Target, a UBX domain-containing protein from *Haemonchus placei*: MCISRRGGLIFFICFFKEARKAKASGLPPPEASAPTQASSSPAPKTEYKEAMIQVRLPSGQAVRQSFGASEPLSAVRLWLEINHSDGTPFSLLMPFPRKLMTDEDYDKPLKELGLVPSANFVMTR

Starting binder, a 72-residue minibinder: DEEEEALARLSERERRFFRVVLRLAASNPNPEEAFERLARRARARPRGRRRFAIYYFIYRFFKRLRRLKRQQ

Predicted complex (target, then binder):
């Protein structure tokens, strides 16, 4: 296997090392490792660079995961398919405002869809 | 290889998605079967070639890691 393309495989290996370290700490990856954290002036704010996504499963259980505001909605769906689904087809419904997510929505970042700083979905069959 | 050529042509948005997918895969204790399933579905779609390349690459990557862990 000759890996002369540097955009895919090498990037993947480097990114995997970073993801493995971030998983161990449980923190989201810091932006440029900014050690100069401003004092507590940006305390409990709503318009952050991340979104807390909660999804109610058909079982009645609710699950939550944090995502970056610039991440696409498809990342949320993928998270559910990997961790909270057995491969059964499902849809995501936003209950308020009521909207069934379409394929077009899944390519859009969470902030464009108005899902930052938090959003709730229902997994439907 | 077909999937490596497709990976080389990813847009910046698709590369960001790839990073998210890797993070999600790294948090799953057994991602191989999920990503094989995702790859198969993407391959069946008329516009799924790039998603297939991403999912199959991740599947192969974790399969390779599991094999290496076993040989240690």
């Amino acid at each position: 296997m000759c890996i002369s393309r540097r955009g895919g495989l090498i990037f993947f290996i480097c990114f995997f090392k970073e993801a493995r370290k971030a998983k161990a700490s449980g923190l989201p990856p810091p932006e440029a490792s900014a050690p100069t954290q401003a004092s507590s002036s940006p305390a409990p704010k709503t318009e952050y660079k991340e979104a807390m996504i909660q999804v109610r499963l058909p079982s009645g259980q609710a699950v939550r995961q944090s995502f970056g505001a610039s991440e696409p909605l498809s990342a949320v769906r993928l998270w559910l398919e990997i961790n909270h689904s057995d491969g059964t087809p499902f849809s995501l419904l936003m209950p308020f405002p009521r909207k069934l997510m379409t394929d077009e929505d899944y390519d859009k970042p969470l902030k464009e869809l108005g899902l930052v700083p938090s959003a709730n979905f229902v997994m439907t069959r | 290889d077909e999937e490596e050529e497709a990976l080389a042509r990813l847009s910046e948005r698709e590369r960001r998605f790839f990073r998210v997918v890797l993070r999600l895969a790294a948090s799953n204790p057994n991602p191989e079967e999920a990503f094989e399933r995702l790859a198969r579905r993407a391959r069946a779609r008329p516009r799924g070639r790039r998603r297939f390349a991403i999912y199959y690459f991740i599947y192969r990557f974790f399969k390779r890691l599991r094999r290496l862990k076993r040989q240690q």

UBX domains have a ubiquitin-like fold, and many of the proteins that carry them work with the ATPase p97. The sequence here may be only one domain of the full protein. Nothing in this post was tested at the bench: the structures and the effects on binding all come from models.

The site on the target is a mixed surface. One part is a greasy helix near the start of the chain, with L9 and F12 on it. Another is the helix running from S74 to N83, where A75, L78, W79 and I82 offer more greasy surface. Acidic residues sit around these patches: E71 in a loop, E81 near the end of that second helix, and D107 further along the chain. The binder is a bundle of helices, and its helices 2, 3 and 4 supplied the starting contacts.

Each design below was compared with the best one so far, which I call the baseline.

## Design 1: L24I, N28Q and Y55F

This design made three replacements in the binder. L24, on helix 2, packed against the target's L78 and W79. N28, in the loop after that helix, packed on I82, and its side chain hydrogen-bonded to the I82 backbone and to N83. Y55, on helix 4, rested on L78.

Compared with the starting binder, the trio was predicted to enhance affinity for the target, so it became the new baseline. I24 kept L78 but lost W79, Q28 kept only its packing on I82, and F55 stayed on L78. The binder also shifted, and R13 formed a salt bridge with the target's D107. That new charge pair may have helped, but the three replacements were never separated.

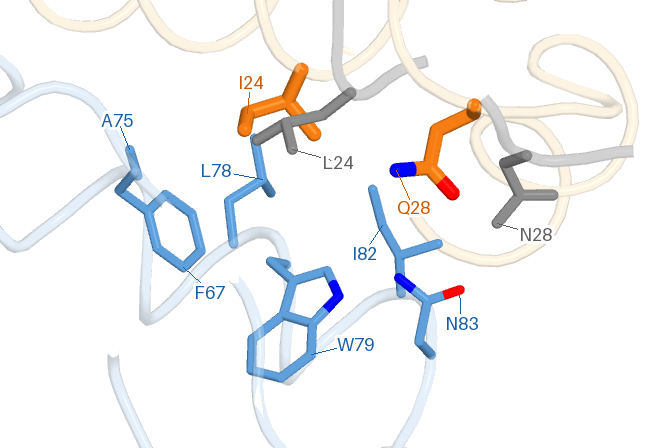
L24I and N28Q in close-up, with old side chains gray, new ones orange and the target's F67, A75, L78, W79, I82 and N83 in blue. Throughout, dashed lines are the polar contacts of just the one model drawn; the description keeps to bonds found in a majority of the models.

## Design 2: E4L and R13K

E4, on helix 1, had no steady contact with the target. R13, on helix 2, held the salt bridge with D107. The replacements put a greasy leucine at the first position and kept a positive charge at the second.

I'd call this pair neutral for predicted binding, and the baseline stayed as it was. L4 now packed on the target's G8, while K13 hardly met D107. The small greasy contact may have offset the weakened charge pair, though the two effects can't be told apart here.

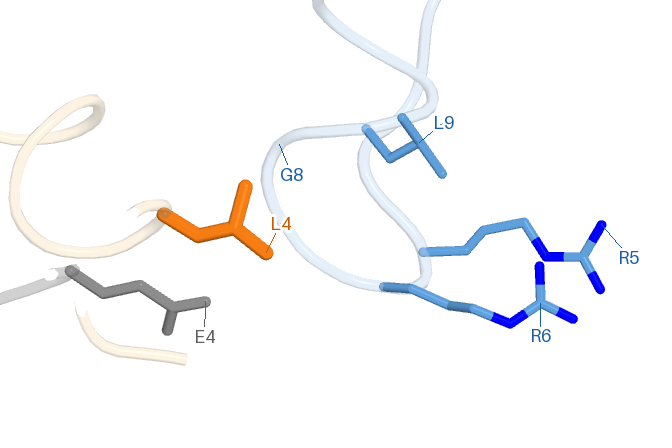
E4L in close-up, with the target's R5, R6, G8 and L9.

## Design 3: F35Q, R41Q and R51K

F35 and R41 sit on helix 3, and R51 on helix 4. F35 packed on I82. R41's side chain hydrogen-bonded to the backbone of E81 and S85, and it also lay against G87. R51 formed a salt bridge with E81.

Flag on this trio: possible affinity loss, and a large one by the model's reckoning. The baseline was kept. The model couldn't place the variant with confidence, so there are no new contacts to interpret. Two of the replacements swapped a greasy ring and a positive charge for neutral, polar glutamine, which probably suits I82 and the acidic surroundings less well. Which replacement did the most harm is unknown.

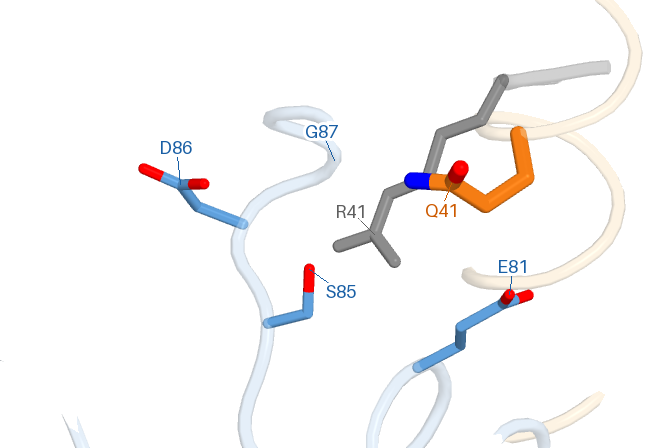
R41Q laid onto the earlier design's pose, with the target's E81, S85, D86 and G87.

## Design 4: V20A

V20 sits on helix 2, where it packed on the target's P72 and A75. Alanine is also greasy, but smaller.

With V20A introduced into the binder, binding to the target was predicted to improve, and the design became the new baseline. A20 packed on E71 instead, and R16 picked up a contact with P109. There were losses too: F18 let go of F12, F61 of I13 and F62 of F16. Since this was a single replacement, the gain belongs to it. The smaller side chain may have let the binder settle into a better overall position, even with fewer greasy contacts at the first helix.

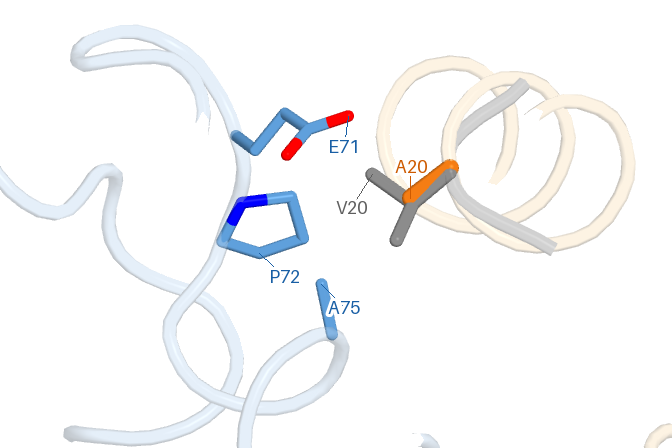
V20A with the old binder laid onto the new pose, beside the target's E71, P72 and A75.

## Design 5: I58K

I58 is on helix 4 and had no steady contact with the target. The replacement put a long, charged side chain where a greasy one had been.

The I58K mutation was predicted to compromise affinity for the target severely, so the baseline stayed. K58 made no steady contact either, but the binder shifted: R23 lost E71, F55 lost L78 and F57 lost F12. I58 may have been helping to hold the binder's own helices together, a job a charged lysine would do poorly.

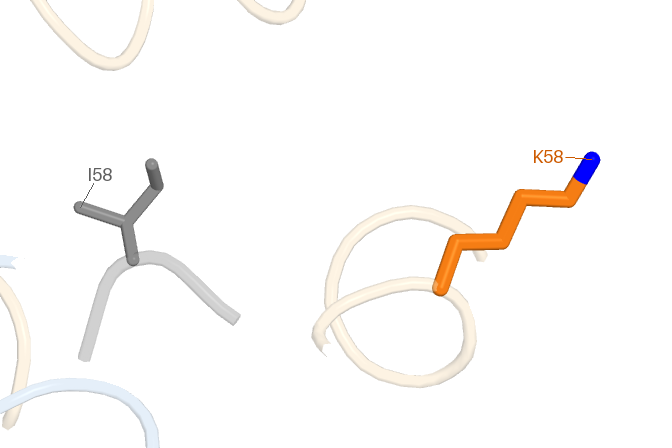
I58K with the old binder laid onto the new pose; no target residue is close enough to be drawn.

## Design 6: Q28M

Q28, in the loop after helix 2, packed on the target's I82. Methionine is similar in length but greasy rather than polar.

Once Q28M was considered, binding was expected to stay level with the baseline, which was kept. M28 still packed on I82. Elsewhere, R37 lost its hydrogen bond to the I82 backbone and R41 lost G87. The preserved packing may explain why so little changed, since I82 can accept a greasy neighbor as readily as the glutamine.

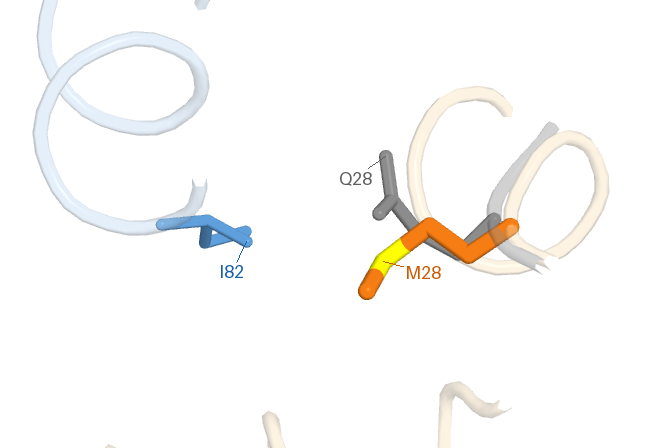
Q28M with the old binder laid onto the new pose, beside the target's I82.

## Design 7: F55I

F55, on helix 4, packed on L78, a central greasy residue of the site. Isoleucine is greasy too, but it is smaller and has no ring.

Compared with the baseline, F55I was predicted to reduce affinity for the target, and it wasn't carried forward. I55 lost steady contact with L78. F17 moved onto L78, F18 onto F12 and F61 onto L9, yet these new contacts evidently didn't make up the difference in the model. The likeliest reason is the loss of the broad aromatic ring at position 55.

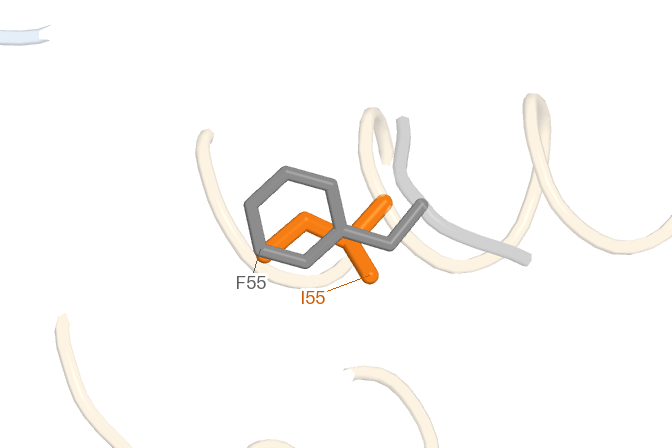
F55I with the old binder laid onto the new pose; no target residue is close enough to be drawn.

## Design 8: R45K

R45 lies in the loop between helices 3 and 4 and made no steady contact with the target. Lysine keeps the positive charge.

I'd call R45K neutral for predicted binding, so the baseline stood. K45 had no steady contact either, although a small shift brought L22 against the target's F12. Keeping the charge at a position away from the interface probably left little to gain or lose.

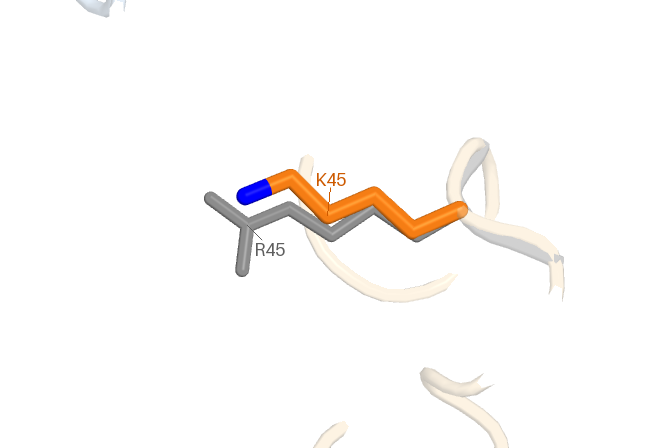
R45K with the old binder laid onto the new pose; no target residue is close enough to be drawn.

## Design 9: R19E, I54R and F57R

R19, on helix 2, formed a salt bridge with the target's E18. On helix 4, I54 just grazed F12, while F57 packed firmly on it. The design reversed the charge at position 19 and put arginines at the two greasy positions.

Flag on this trio: possible affinity loss, again predicted to be large. The baseline was unchanged. The binder took up a different pose, in which E19 packed on F16 and neither new arginine held a steady contact. A negative charge can't pair with E18, and arginine is a poor substitute for greasy side chains near F12. The design doesn't show how the damage was shared.

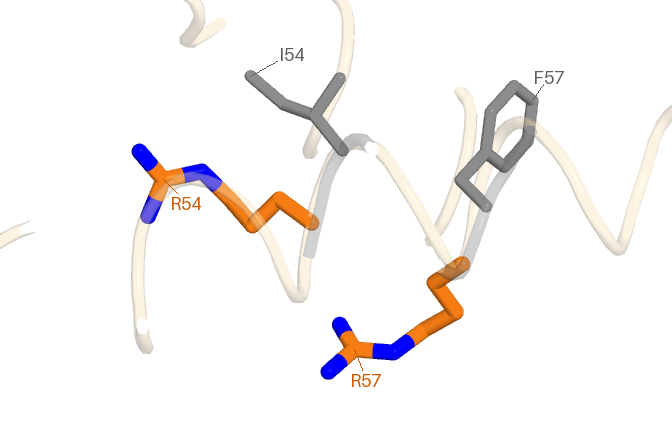
F57R and I54R with the old binder laid onto the new pose; no target residue is close enough to be drawn.

## Design 10: R15V and R37K

R15, on helix 2, had no steady contact with the target. R37, on helix 3, used its side chain to hydrogen-bond to the I82 backbone.

With both replacements introduced into the binder, binding was predicted to weaken, and the baseline was kept. V15 stayed without contact, and K37 packed on I82 without the hydrogen bond. A20 gained P72 and A75, and R51 formed a salt bridge with D107, but F35 came off I82. Losing R37's hydrogen bond may have mattered, though R15V could also be to blame.

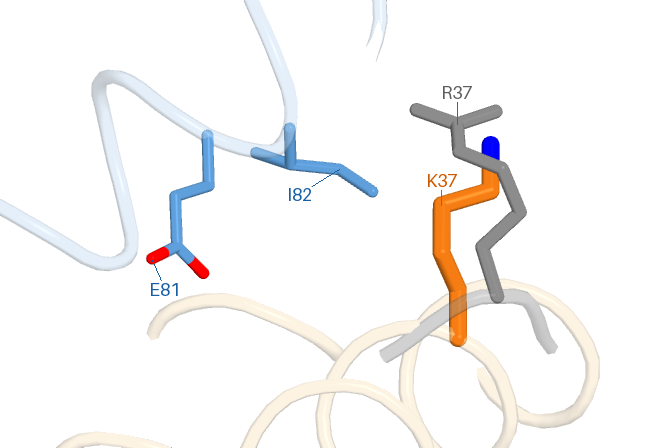
R37K in close-up, with the target's E81 and I82.

## Design 11: L22A and A53R

L22, on helix 2, made only light contact with the target's A19. A53, on helix 4, was similarly marginal against F12.

Together, L22A and A53R were predicted to compromise affinity for the target, so the baseline remained. A22 actually packed on F15 and F16, and F35 reached L78, while R53 had no steady contact. The added contacts don't explain the weaker prediction. One possibility is that a bulky charge at position 53 sat badly so close to greasy F12.

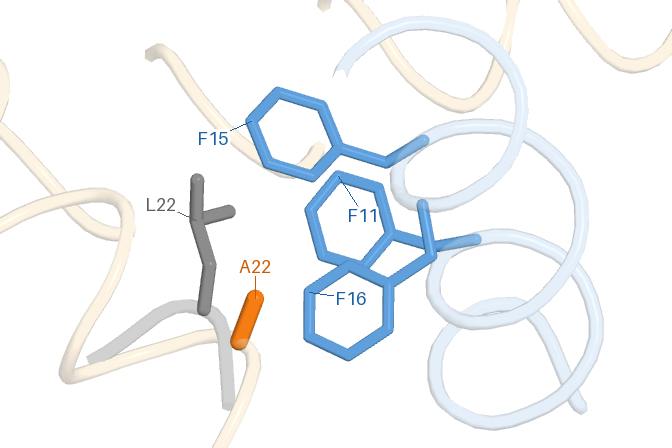
L22A with the old binder laid onto the new pose, beside the target's F11, F15 and F16.

## Design 12: R19Y

This design returned to R19 on helix 2, and to its salt bridge with the target's E18, with a single replacement. Tyrosine is large and aromatic but carries no positive charge.

Once R19Y was considered, binding was expected to decrease sharply relative to the baseline, which stayed in place. The model had no confident placement for the variant, so its contacts can't be read. Losing the positive charge opposite E18 is the likely problem, and the same reasoning fits the glutamate tried here earlier.

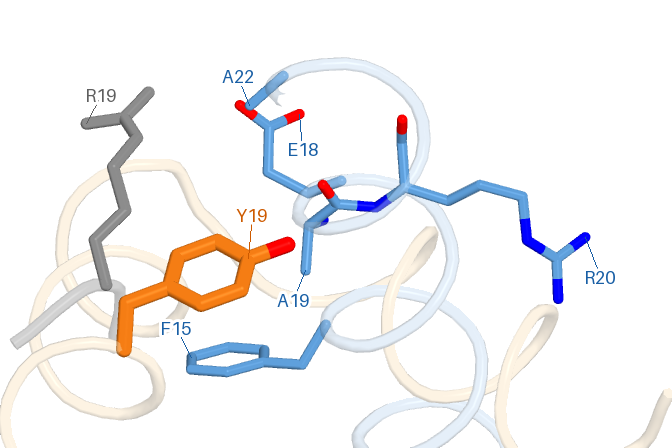
R19Y laid onto the earlier design's pose, with the target's F15, E18, A19, R20 and A22.

## Design 13: L22Y, F35Q and R41T

L22 brushed A19, and F35 packed on I82. R41's side chain hydrogen-bonded to the E81 backbone, and the residue also packed on G87. The replacements brought in a larger ring, a polar side chain and a small uncharged one.

Compared with the baseline, the trio was predicted to reduce affinity for the target by a wide margin, and it was dropped. Again the model wasn't confident where the binder would sit. Losing a greasy ring near I82 and a positive charge near E81 are both plausible causes, but nothing here separates them from L22Y.

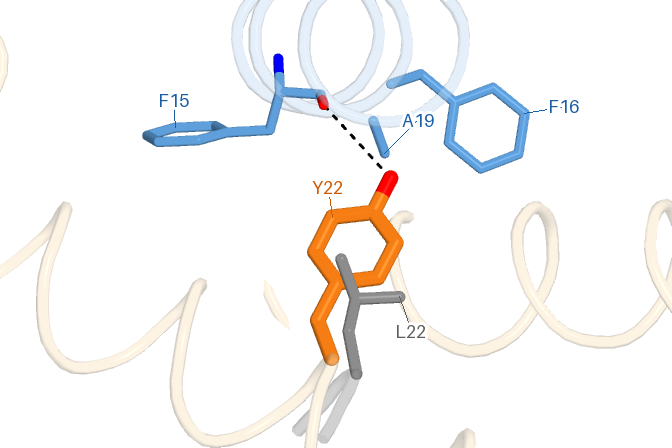
L22Y in close-up, with the target's F15, F16 and A19.

## Design 14: F18L

F18, on helix 2, packed on the target's F15. Leucine is smaller and not aromatic, but still greasy.

I'd call F18L neutral for predicted binding, and the baseline held. L18 kept the contact with F15. Greasiness seems to be enough at this position, with no clear need for a ring.

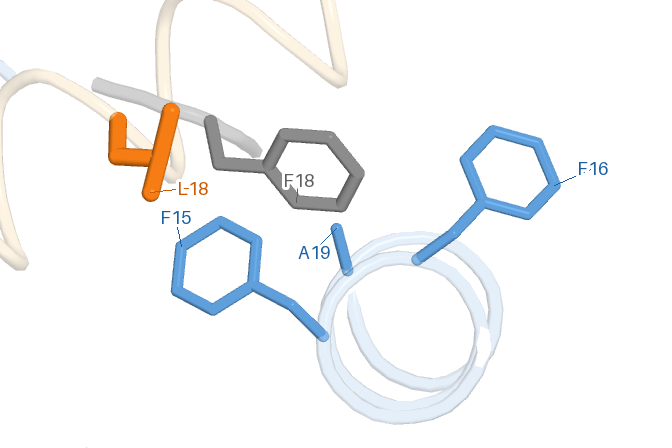
F18L in close-up, with the target's F15, F16 and A19.

## Design 15: E14Q

E14, on helix 2, had no steady contact with the target. Glutamine is nearly the same size but has no negative charge.

Flag on E14Q: possible affinity loss, so the baseline was kept. Q14 made no contact either. After a shift, R45 packed on P89, R51 formed a salt bridge with D107 and F52 packed on R77, while R23 came off E71. More contacts were gained than lost, so they don't account for the result.

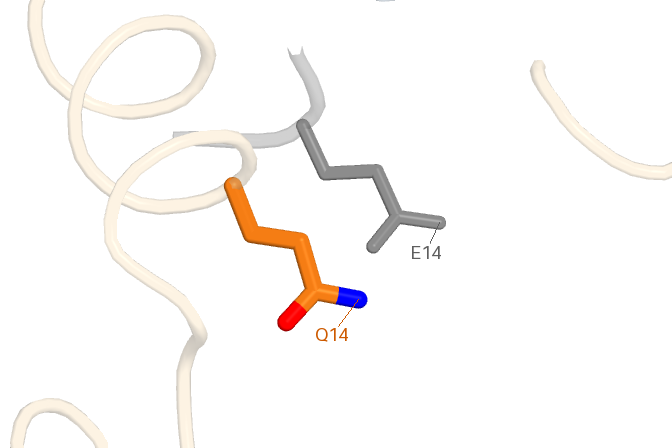
E14Q with the old binder laid onto the new pose; no target residue is close enough to be drawn.

## Design 16: E3W, R15H and F55I

E3, on helix 1, just touched the target's I13, and R15 had no steady contact. F55 packed on L78, and this design tried isoleucine there again, now alongside two other replacements.

With all three introduced into the binder, binding to the target was predicted to weaken greatly. The baseline stayed. W3 only skimmed G8, H15 touched nothing steadily and I55 lost L78. F17 reached L78, R41 packed on E81 and L68 on L9, but F35 lost I82 and R37 lost its hydrogen bond to the I82 backbone. The missing ring at position 55 probably contributed, as it had when F55I was tried alone; the shares of E3W and R15H are unknown.

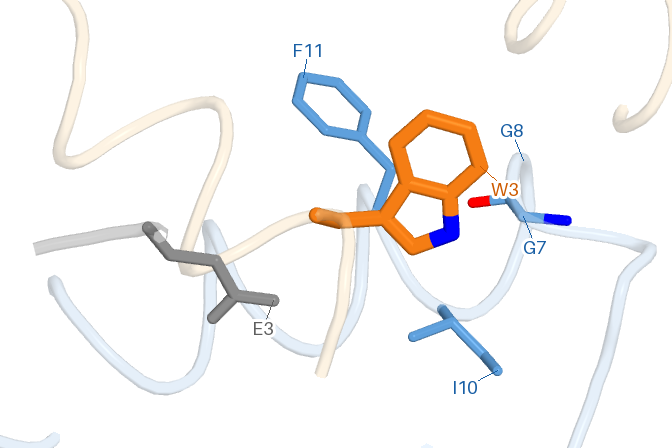
E3W with the old binder laid onto the new pose, beside the target's G7, G8, I10 and F11.

## Design 17: V21G and F52Y

V21, on helix 2, packed on L78. Glycine has no side chain to do that, and it usually makes a helix less stable. F52, on helix 4, had no steady contact with the target; tyrosine keeps its ring and adds a hydroxyl.

The V21G and F52Y pair was predicted to boost affinity for the target by a large margin, and it became the new baseline. G21 scarcely met L78, and Y52 still had no steady contact. F17 and F35 both packed on L78 instead, while R16 lost P109. Clearing the valine away may have made room for those two rings, but F52Y came along with it, so the credit can't be assigned.

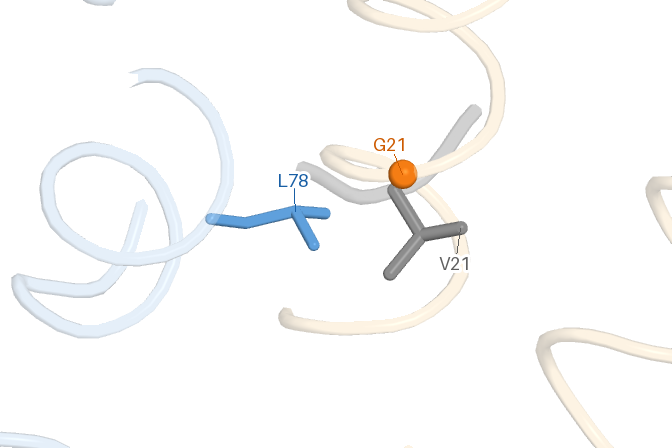
V21G with the old binder laid onto the new pose, beside the target's L78.

## Design 18: R45L and G48R

R45 and G48 both lie in the loop between helices 3 and 4, and neither had a steady contact with the target. The replacements removed a positive charge at one position and added one at the other.

Once this pair was considered, binding was expected to decrease greatly relative to the baseline, which was retained. L45 stayed out of contact and R48 barely reached D103. Further away, A20 and R23 lost E71, and F57 lost F12. Swapping flexible glycine for bulky arginine may have disturbed the loop, but R45L can't be ruled out.

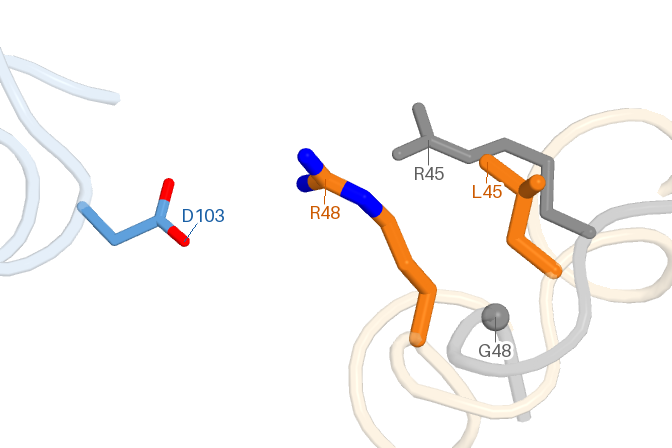
G48R and R45L in close-up, with the target's D103.

## The best design

The best design was the one with V21G and F52Y, which also carried L24I, N28Q, Y55F and V20A. It was predicted to bind far better than the starting binder.

Final binder: DEEEEALARLSERERRFFRAGLRIAASQPNPEEAFERLARRARARPRGRRRYAIFYFIYRFFKRLRRLKRQQ

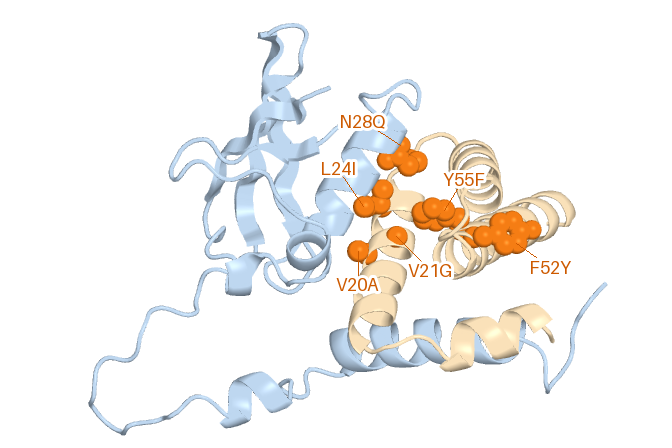
The whole final complex, with the target pale blue, the binder pale orange and the side chains that differ from the start shown as orange spheres.

## What this target wants from a binder

The predictions favor a greasy core built around the target's L78 and I82. In the final model, F17, I24, F35, L38 and F55 all packed on L78, and F35, L38 and Q28 met I82. Position 55 wants an aromatic ring: isoleucine did worse there alone, and a design that included it also did badly. F35 looks worth keeping, since both designs with glutamine there fell far behind, though always with other replacements. Position 28 is more forgiving, with glutamine and methionine predicted to be about equal.

Next to that core, helix 2 seems to prefer small side chains. Alanine at position 20 helped by itself. Glycine at 21 came with a large predicted gain, but only alongside F52Y.

Around the core, the predictions favor positive charge facing the target's acids. R23 paired with E71 and R13 with D107, although lysine at 13, tested together with E4L, made little difference. Arginine at 19 should stay, since tyrosine alone was predicted to be very harmful, and glutamate was part of another poor design. Arginine at 41 is a sensible choice too, with less certainty.

At the target's first helix, F57 met G8 and F12, and greasy side chains are the safer choice there. Position 18 accepted leucine as well as phenylalanine.

What to avoid is a charge in a greasy position, with I58K the clearest case. Residues that don't touch the target still deserve care: I58K and E14Q were both predicted to weaken binding from positions without a steady contact.